Q: What is the target, and where does the binder sit on it?

A: It is a Streptomyces peptidoglycan-binding protein, possibly just one domain of it. The binder, a nanobody, is modelled against a helical stretch and neighbouring loops. The structures and binding effects discussed here all come from computation, not measurement.

Q: These are the starting sequences, each numbered sequentially, without an antibody numbering scheme.

Target: MPPSPASPTAPADEPTLRRHDSGPQVVDLQRRLAQLGLWTLPQRGRFDQHLDEAVQWFQAKYGVRGDPPGVYGPATRRRLESLTS

Binder: QVQLQESGGGLVQPGGSLRLSCAASGFTINDYTMGWFRQAPGKEREFVAASRWSYGITNYADSVKGRFTISTDNAKNTVYLQMNSLNSGDTAVYYCAALKEIRPPMSISSNYDYWGQGTQVTVSS

Folding the sequences together gives this model.
Amino acid sequence: MPPSPASPTAPADEPTLRRHDSGPQVVDLQRRLAQLGLWTLPQRGRFDQHLDEAVQWFQAKYGVRGDPPGVYGPATRRRLESLTS
Amino acid sequence: QVQLQESGGGLVQPGGSLRLSCAASGFTINDYTMGWFRQAPGKEREFVAASRWSYGITNYADSVKGRFTISTDNAKNTVYLQMNSLNSGDTAVYYCAALKEIRPPMSISSNYDYWGQGTQVTVSS
Repeated sequence: MPPSPASPTAPADEPTLRRHDSGPQVVDLQRRLAQLGLWTLPQRGRFDQHLDEAVQWFQAKYGVRGDPPGVYGPATRRRLESLTS
Repeated sequence: QVQLQESGGGLVQPGGSLRLSCAASGFTINDYTMGWFRQAPGKEREFVAASRWSYGITNYADSVKGRFTISTDNAKNTVYLQMNSLNSGDTAVYYCAALKEIRPPMSISSNYDYWGQGTQVTVSS
């Protein structure tokens, strides 16, 4: 199936999420962190200072390397998605 | 007995820099979460910066990120806040705070167990 008139082969990687981002992918991040007890605040889809810190705690607890602290990049996403549903 | 003593406040021109110090006694700062908060007249106390160095976790308020840096000198058991590019919105009494437990988030003042008496920073044009 050809995707939108723009190529469906647009970036294969999911976007990196960071402070000030918003949207449903941020909600998914909050939801997955909540499954591990690392997010106890509302899942409102805003990447604020609290979520920045929660990502840092996840990275530290699970030994994630390869992404900047507090940035939900490919390494952090891979690890988190392997531990959650 | 845990004690925190801030110093280094003063009067500075816009665009200037100051470094605040927080000398800690009664505990080792590396074993605690250390934070800086500030309160301007007529406003609520707000988060500035915090770190738990034993875990490599550091957080900054949006209003100061990129301009302020929290750091330590473990030999002196002292926490610093380097403040650059100061503006009038930074005028406040700055407080050092310490939290022994791992109780995220570090940005919430009610989580902190110990507080210094504060040091005044005034940015005037």

Substitutions are always in the binder, and each variant is compared with the parent sequence, the best so far. Binder Thr58 hydrogen-bonds through its backbone to target Gln56, and Pro105 grazes target His50 and Glu53. How does Thr58→Arg + Pro105→Lys compare?

A: It falls far short in predicted affinity, with no reliable pose. Two long, charged side chains may be hard to accommodate, but their effects can't be separated.

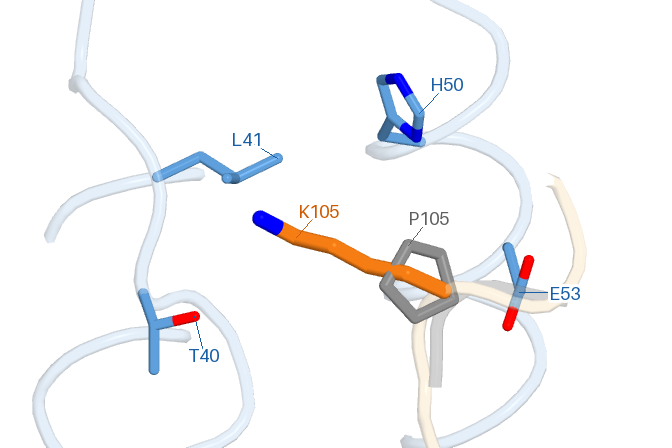
Pro105→Lys on the parent's pose near target Thr40, Leu41, His50 and Glu53, with the old side chain gray, the new orange and target residues blue. In every panel, a dashed line is a polar contact in that particular model; the text goes by what most predictions agree on, which may be fewer bonds.

Q: Consider Arg52→Thr + Ile102→Asp + Ser107→Tyr. Arg52 has no stable contact, Ile102 rests on target Trp57, and Ser107 hydrogen-bonds to target His50. Does this raise, lower or preserve binding?

A: It raises predicted binding and becomes the parent sequence. Thr52 meets Trp57, Asp102 only brushes it, and Tyr107 lies against target Leu41, His50 and Glu53. Binder Tyr55 also reaches target Ala60. Broader packing may help, though no substitution is isolated.

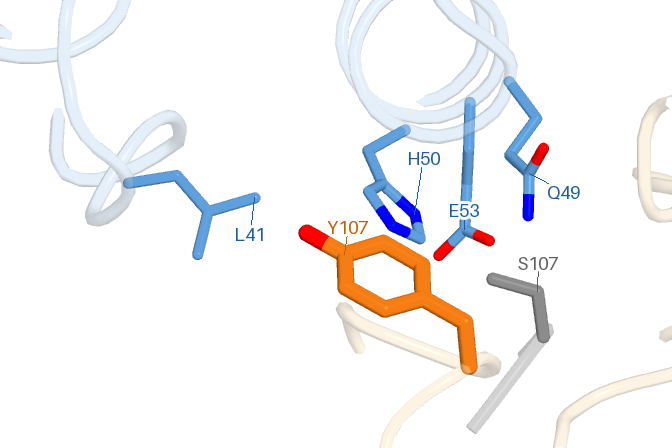
Ser107→Tyr beside target Leu41, Gln49, His50 and Glu53.

Q: Asp102 and Arg103, in CDR3, both skim target Trp57. With Asp102→Tyr + Arg103→Lys, would binding get stronger?

A: No, it is predicted to weaken. Neither new residue holds a contact, and binder Lys65 loses its salt bridge to target Asp52.

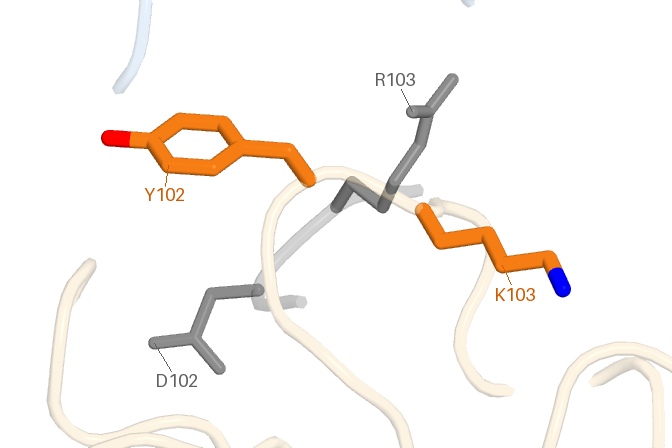
Asp102→Tyr + Arg103→Lys, with the parent laid onto the variant's pose and no target residue close enough to draw.

Q: Tyr55, Ile57 and Pro104 all press on target Trp57, with Tyr55 also on Ala60 and Ile57 on Gln56. Which way does Tyr55→Trp + Ile57→Gly + Pro104→Gln move binding?

A: Sharply downward in the prediction, with no dependable pose. Changing three of the tryptophan's partners at once probably disrupts the nonpolar packing around it.

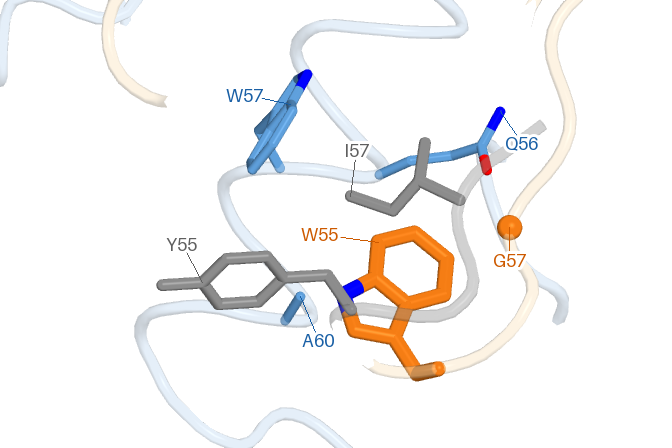
Tyr55→Trp + Ile57→Gly on the parent's pose, near target Gln56, Trp57 and Ala60.

Q: What does Pro104→Thr alone do to affinity, given that this CDR3 proline lies against target Trp57?

A: It greatly lowers predicted affinity, and no convincing pose emerges. Proline likely offers both a ring to lay against the indole and a backbone constraint that shapes the loop.

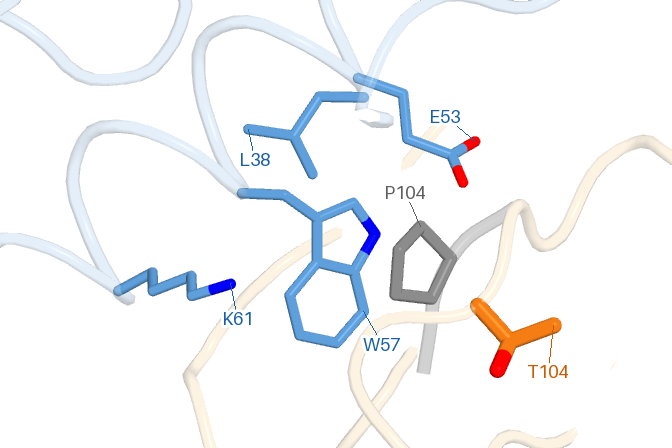
Pro104→Thr near target Leu38, Glu53, Trp57 and Lys61.

Q: The neighbouring Pro105 only grazes target Glu53. What is your best estimate for Pro105→Gly?

A: It greatly strengthens binding, by this estimate, and is carried forward. Gly105 makes a backbone hydrogen bond to Glu53, plausibly because glycine has the amide hydrogen that proline lacks. The pose shifts: Tyr55 reaches target Lys61, and Pro104 reaches target Leu38. Binder Asn59 trades its bonds to target Gln49 and Glu53 for one to Gln56, which Thr58 releases.

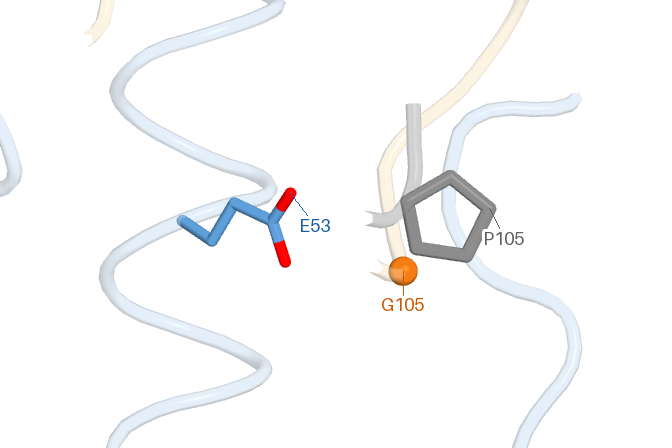
Pro105→Gly beside target Glu53.

Q: Tyr107 now leans on target Gln49 and His50. How does Tyr107→Ser compare with the parent sequence?

A: Its predicted binding is far weaker. Serine hydrogen-bonds to His50 and several earlier polar contacts return, but Tyr55 leaves Lys61 and Asn59 leaves Gln56. The ring's broad surface seems worth more than those returning bonds.

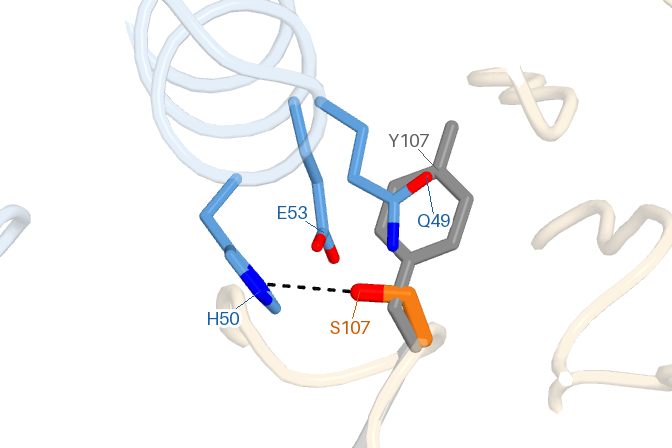
Tyr107→Ser near target Gln49, His50 and Glu53.

Q: Consider Tyr55→Ile + Arg103→Gly + Gly105→Gln. Tyr55 covers target Trp57, Ala60 and Lys61, Arg103 brushes target Gly37 and Trp57, and Gly105 bonds to Glu53. What happens to binding?

A: It drops steeply in the prediction, with no reliable pose. Position 105 may have little room for a side chain, though the other substitutions could contribute.

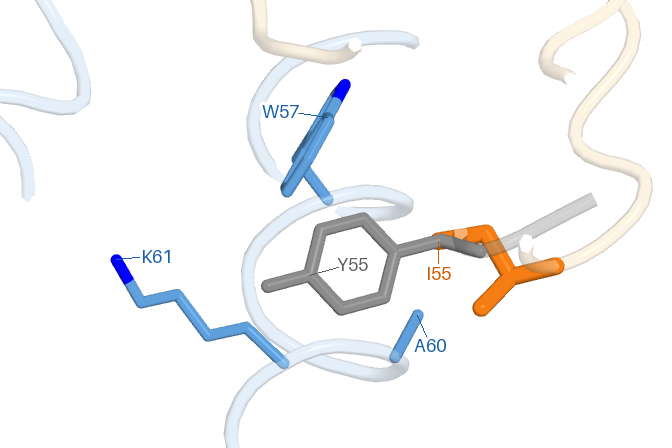
Tyr55→Ile near target Trp57, Ala60 and Lys61.

Q: Tyr55 has those same contacts, and Met106 both touches target Glu53 and bonds to it through the backbone. Would Tyr55→Asp + Met106→Pro strengthen binding?

A: No, it is expected to weaken greatly, and the pose is uncertain. Proline cannot donate a backbone hydrogen bond, and aspartate puts charge against a largely nonpolar patch. Either could be responsible.

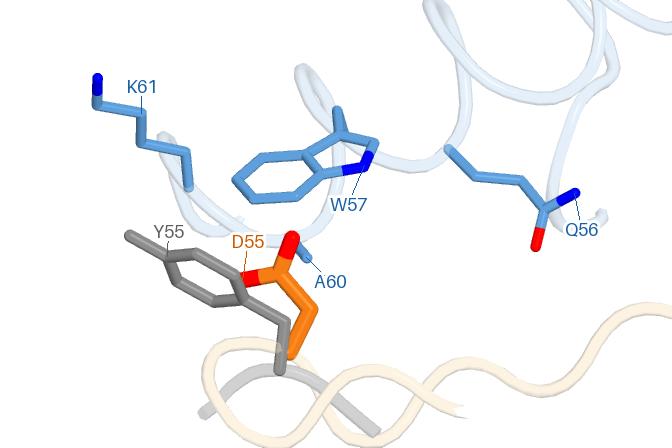
Tyr55→Asp on the parent's pose, near target Gln56, Trp57, Ala60 and Lys61.

Q: Asn59, in CDR2, hydrogen-bonds to target Gln56. Which way does Asn59→Gln move binding?

A: Far downward, as modelled. Gln59 merely skims target Asp52 and Gln56. The extra methylene probably carries the amide out of bonding position.

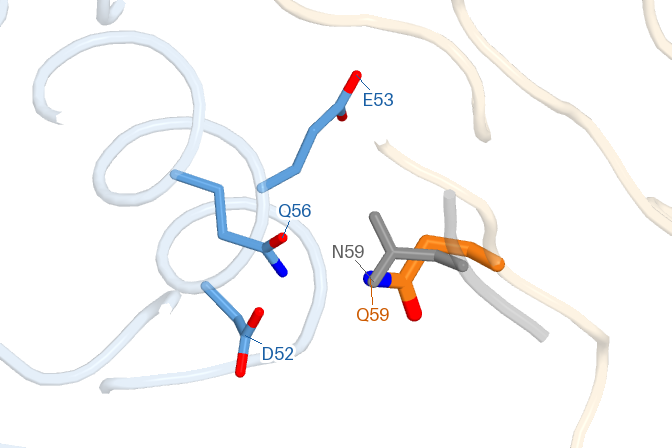
Asn59→Gln near target Asp52, Glu53 and Gln56.

Q: Ile29, in CDR1, has no stable contact, while Thr52 rests on target Trp57. What does Ile29→Val + Thr52→Arg do to affinity?

A: It raises predicted affinity, giving the new parent sequence. Val29 stays off the target, and the restored Arg52 lies against Trp57, as arginine often does with aromatic rings. Binder Asp102 gains a salt bridge and a backbone hydrogen bond to target Lys61. Neither substitution can be credited alone.

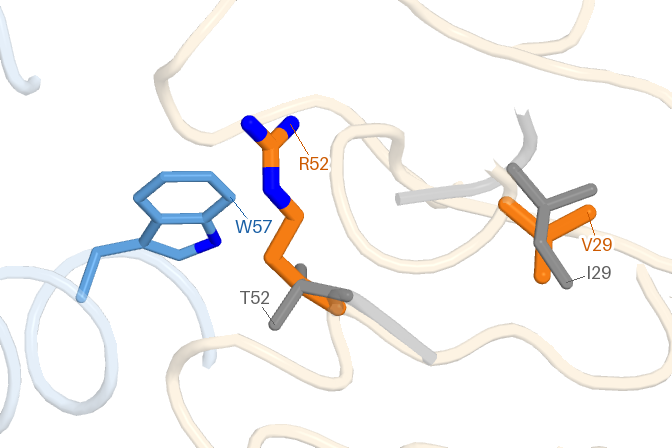
Ile29→Val + Thr52→Arg, with target Trp57.

Q: Met106 still has its packing and backbone bond with target Glu53. What is your estimate for Met106→Lys?

A: It greatly weakens binding, by this estimate. Lysine keeps both contacts but forms no salt bridge. Tyr107 gains contact with Glu53, while Asn59 loses its bond to Gln56. The contacts don't fully explain the drop, though charge may be costly in a sheltered position.

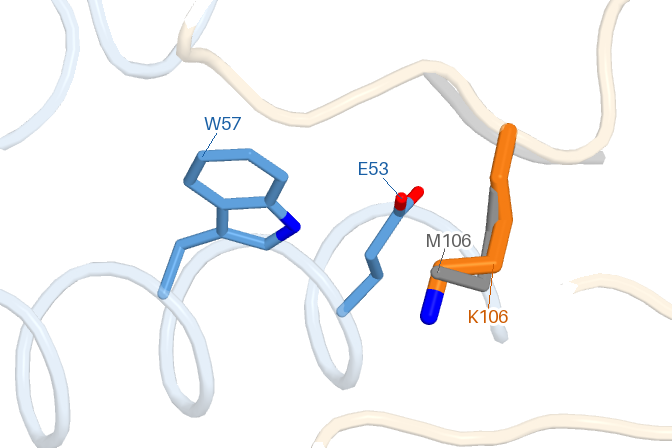
Met106→Lys near target Glu53 and Trp57.

Q: Glu101 grazes target Trp57, and Arg103 grazes target Gly37, Thr40 and Trp57. How does Glu101→Leu + Arg103→Asn compare with the parent sequence?

A: It falls far short in predicted binding and has no dependable pose. Such light contacts don't account for that, so these residues may support the shape of CDR3.

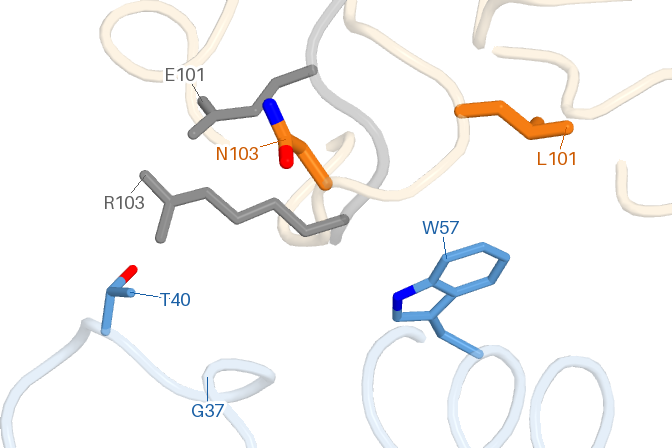
Glu101→Leu + Arg103→Asn near target Gly37, Thr40 and Trp57.

Q: Consider Glu101→Ser + Arg103→Lys at those same lightly touching positions. Does it raise, lower or preserve binding?

A: It lowers predicted binding greatly. Both new residues skim Trp57. Binder Arg52 gains a salt bridge to target Glu53, but Pro104 loses contact with Glu53 and Asp102 loses both bonds to Lys61. Its flanking residues may help position Asp102.

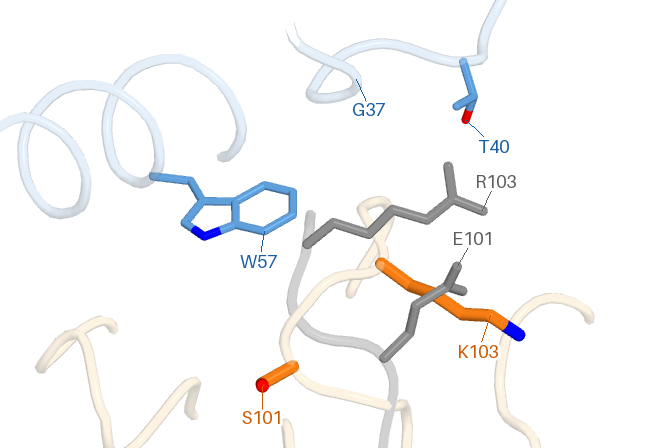
Glu101→Ser + Arg103→Lys near target Gly37, Thr40 and Trp57.

Q: Thr33 brushes target Trp57, Ile57 sits on target Gln56 and Trp57, and Asp102 pairs with target Lys61. Would Thr33→Ile + Ile57→Thr + Asp102→Tyr strengthen binding?

A: No, the prediction is much weaker, without a convincing pose. Tyrosine cannot keep the salt bridge and threonine offers less nonpolar surface, but neither effect is isolated.

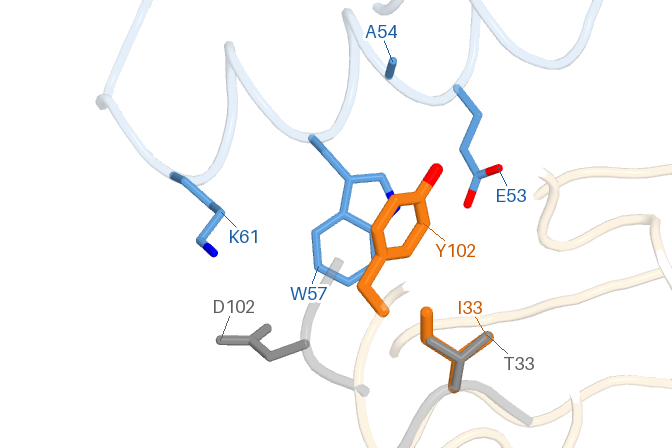
Thr33→Ile + Asp102→Tyr on the parent's pose, near target Glu53, Ala54, Trp57 and Lys61.

Q: Tyr55 spans target Trp57, Ala60 and Lys61. Which way does Tyr55→Val move binding?

A: There is no clear change in the prediction, so the parent sequence stays. Valine keeps only Trp57. Elsewhere, binder Asp62 pairs with target Arg19, Asp102 meets Trp57, and Arg103 bonds to the backbone of target Gly37, perhaps compensating. A ring seems optional here, so the earlier combinations can't simply be blamed on replacing tyrosine.

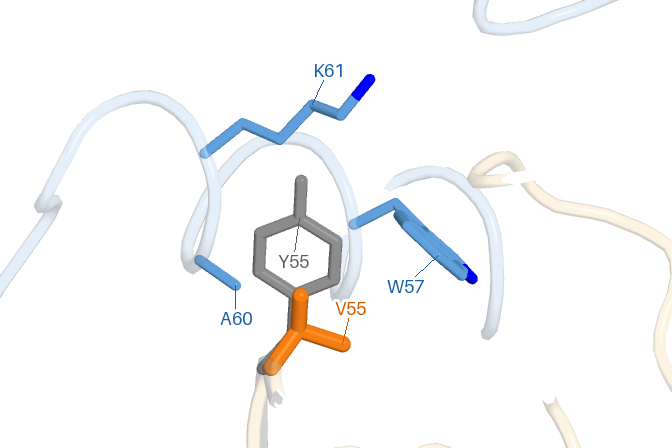
Tyr55→Val near target Trp57, Ala60 and Lys61.

Q: Arg52 and Ile57 both lie against target Trp57, and Ile57 also meets Gln56. What does Arg52→Glu + Ile57→Gln do to affinity?

A: It lowers predicted affinity sharply, leaving no reliable pose. Glutamate might repel target Glu53, and glutamine makes the tryptophan's surroundings more polar. Either or both could matter.

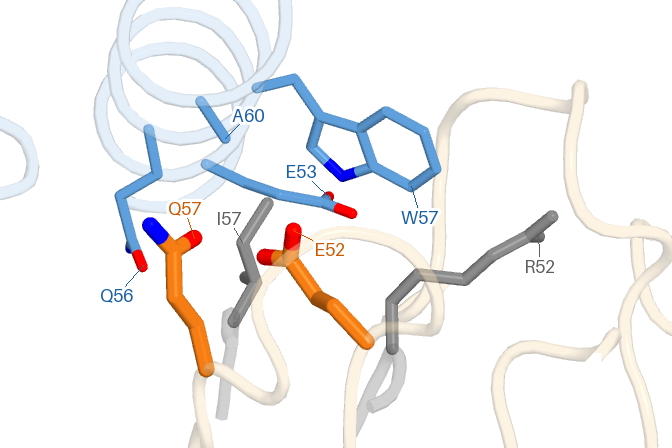
Arg52→Glu + Ile57→Gln on the parent's pose, near target Glu53, Gln56, Trp57 and Ala60.

Q: Which design is best overall?

A: The one with Ile29→Val + Ile102→Asp + Pro105→Gly + Ser107→Tyr relative to the start. Its interface is confidently modelled and its predicted binding is far stronger.

Final binder: QVQLQESGGGLVQPGGSLRLSCAASGFTVNDYTMGWFRQAPGKEREFVAASRWSYGITNYADSVKGRFTISTDNAKNTVYLQMNSLNSGDTAVYYCAALKEDRPGMYISSNYDYWGQGTQVTVSS

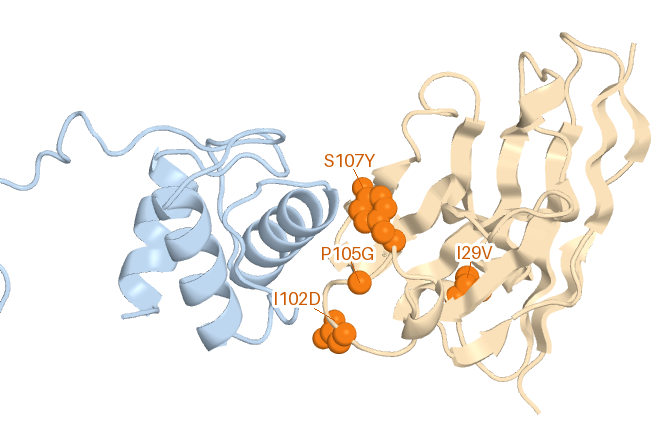
The final complex, with the target pale blue, the binder pale orange and side chains differing from the start as orange spheres.

Q: What does this target want from a binder?

A: The predictions favor enclosing target Trp57 with binder Arg52, Ile57, Pro104 and a nonpolar surface at 55, where tyrosine or valine serves. Target Glu53 takes backbone hydrogen bonds from Gly105 and Met106. Around that core, they favor an aromatic at 107 against target Gln49 and His50, with binder Ile108 also on His50, a short amide at 59 for target Gln56, and aspartate at 102 for target Lys61.

They disfavor replacing Pro104, proline at 105, lysine at 106, serine at 107 and a longer amide at 59. Changes to Ile57, Glu101 or Arg103 also look risky, although these appear only in combinations.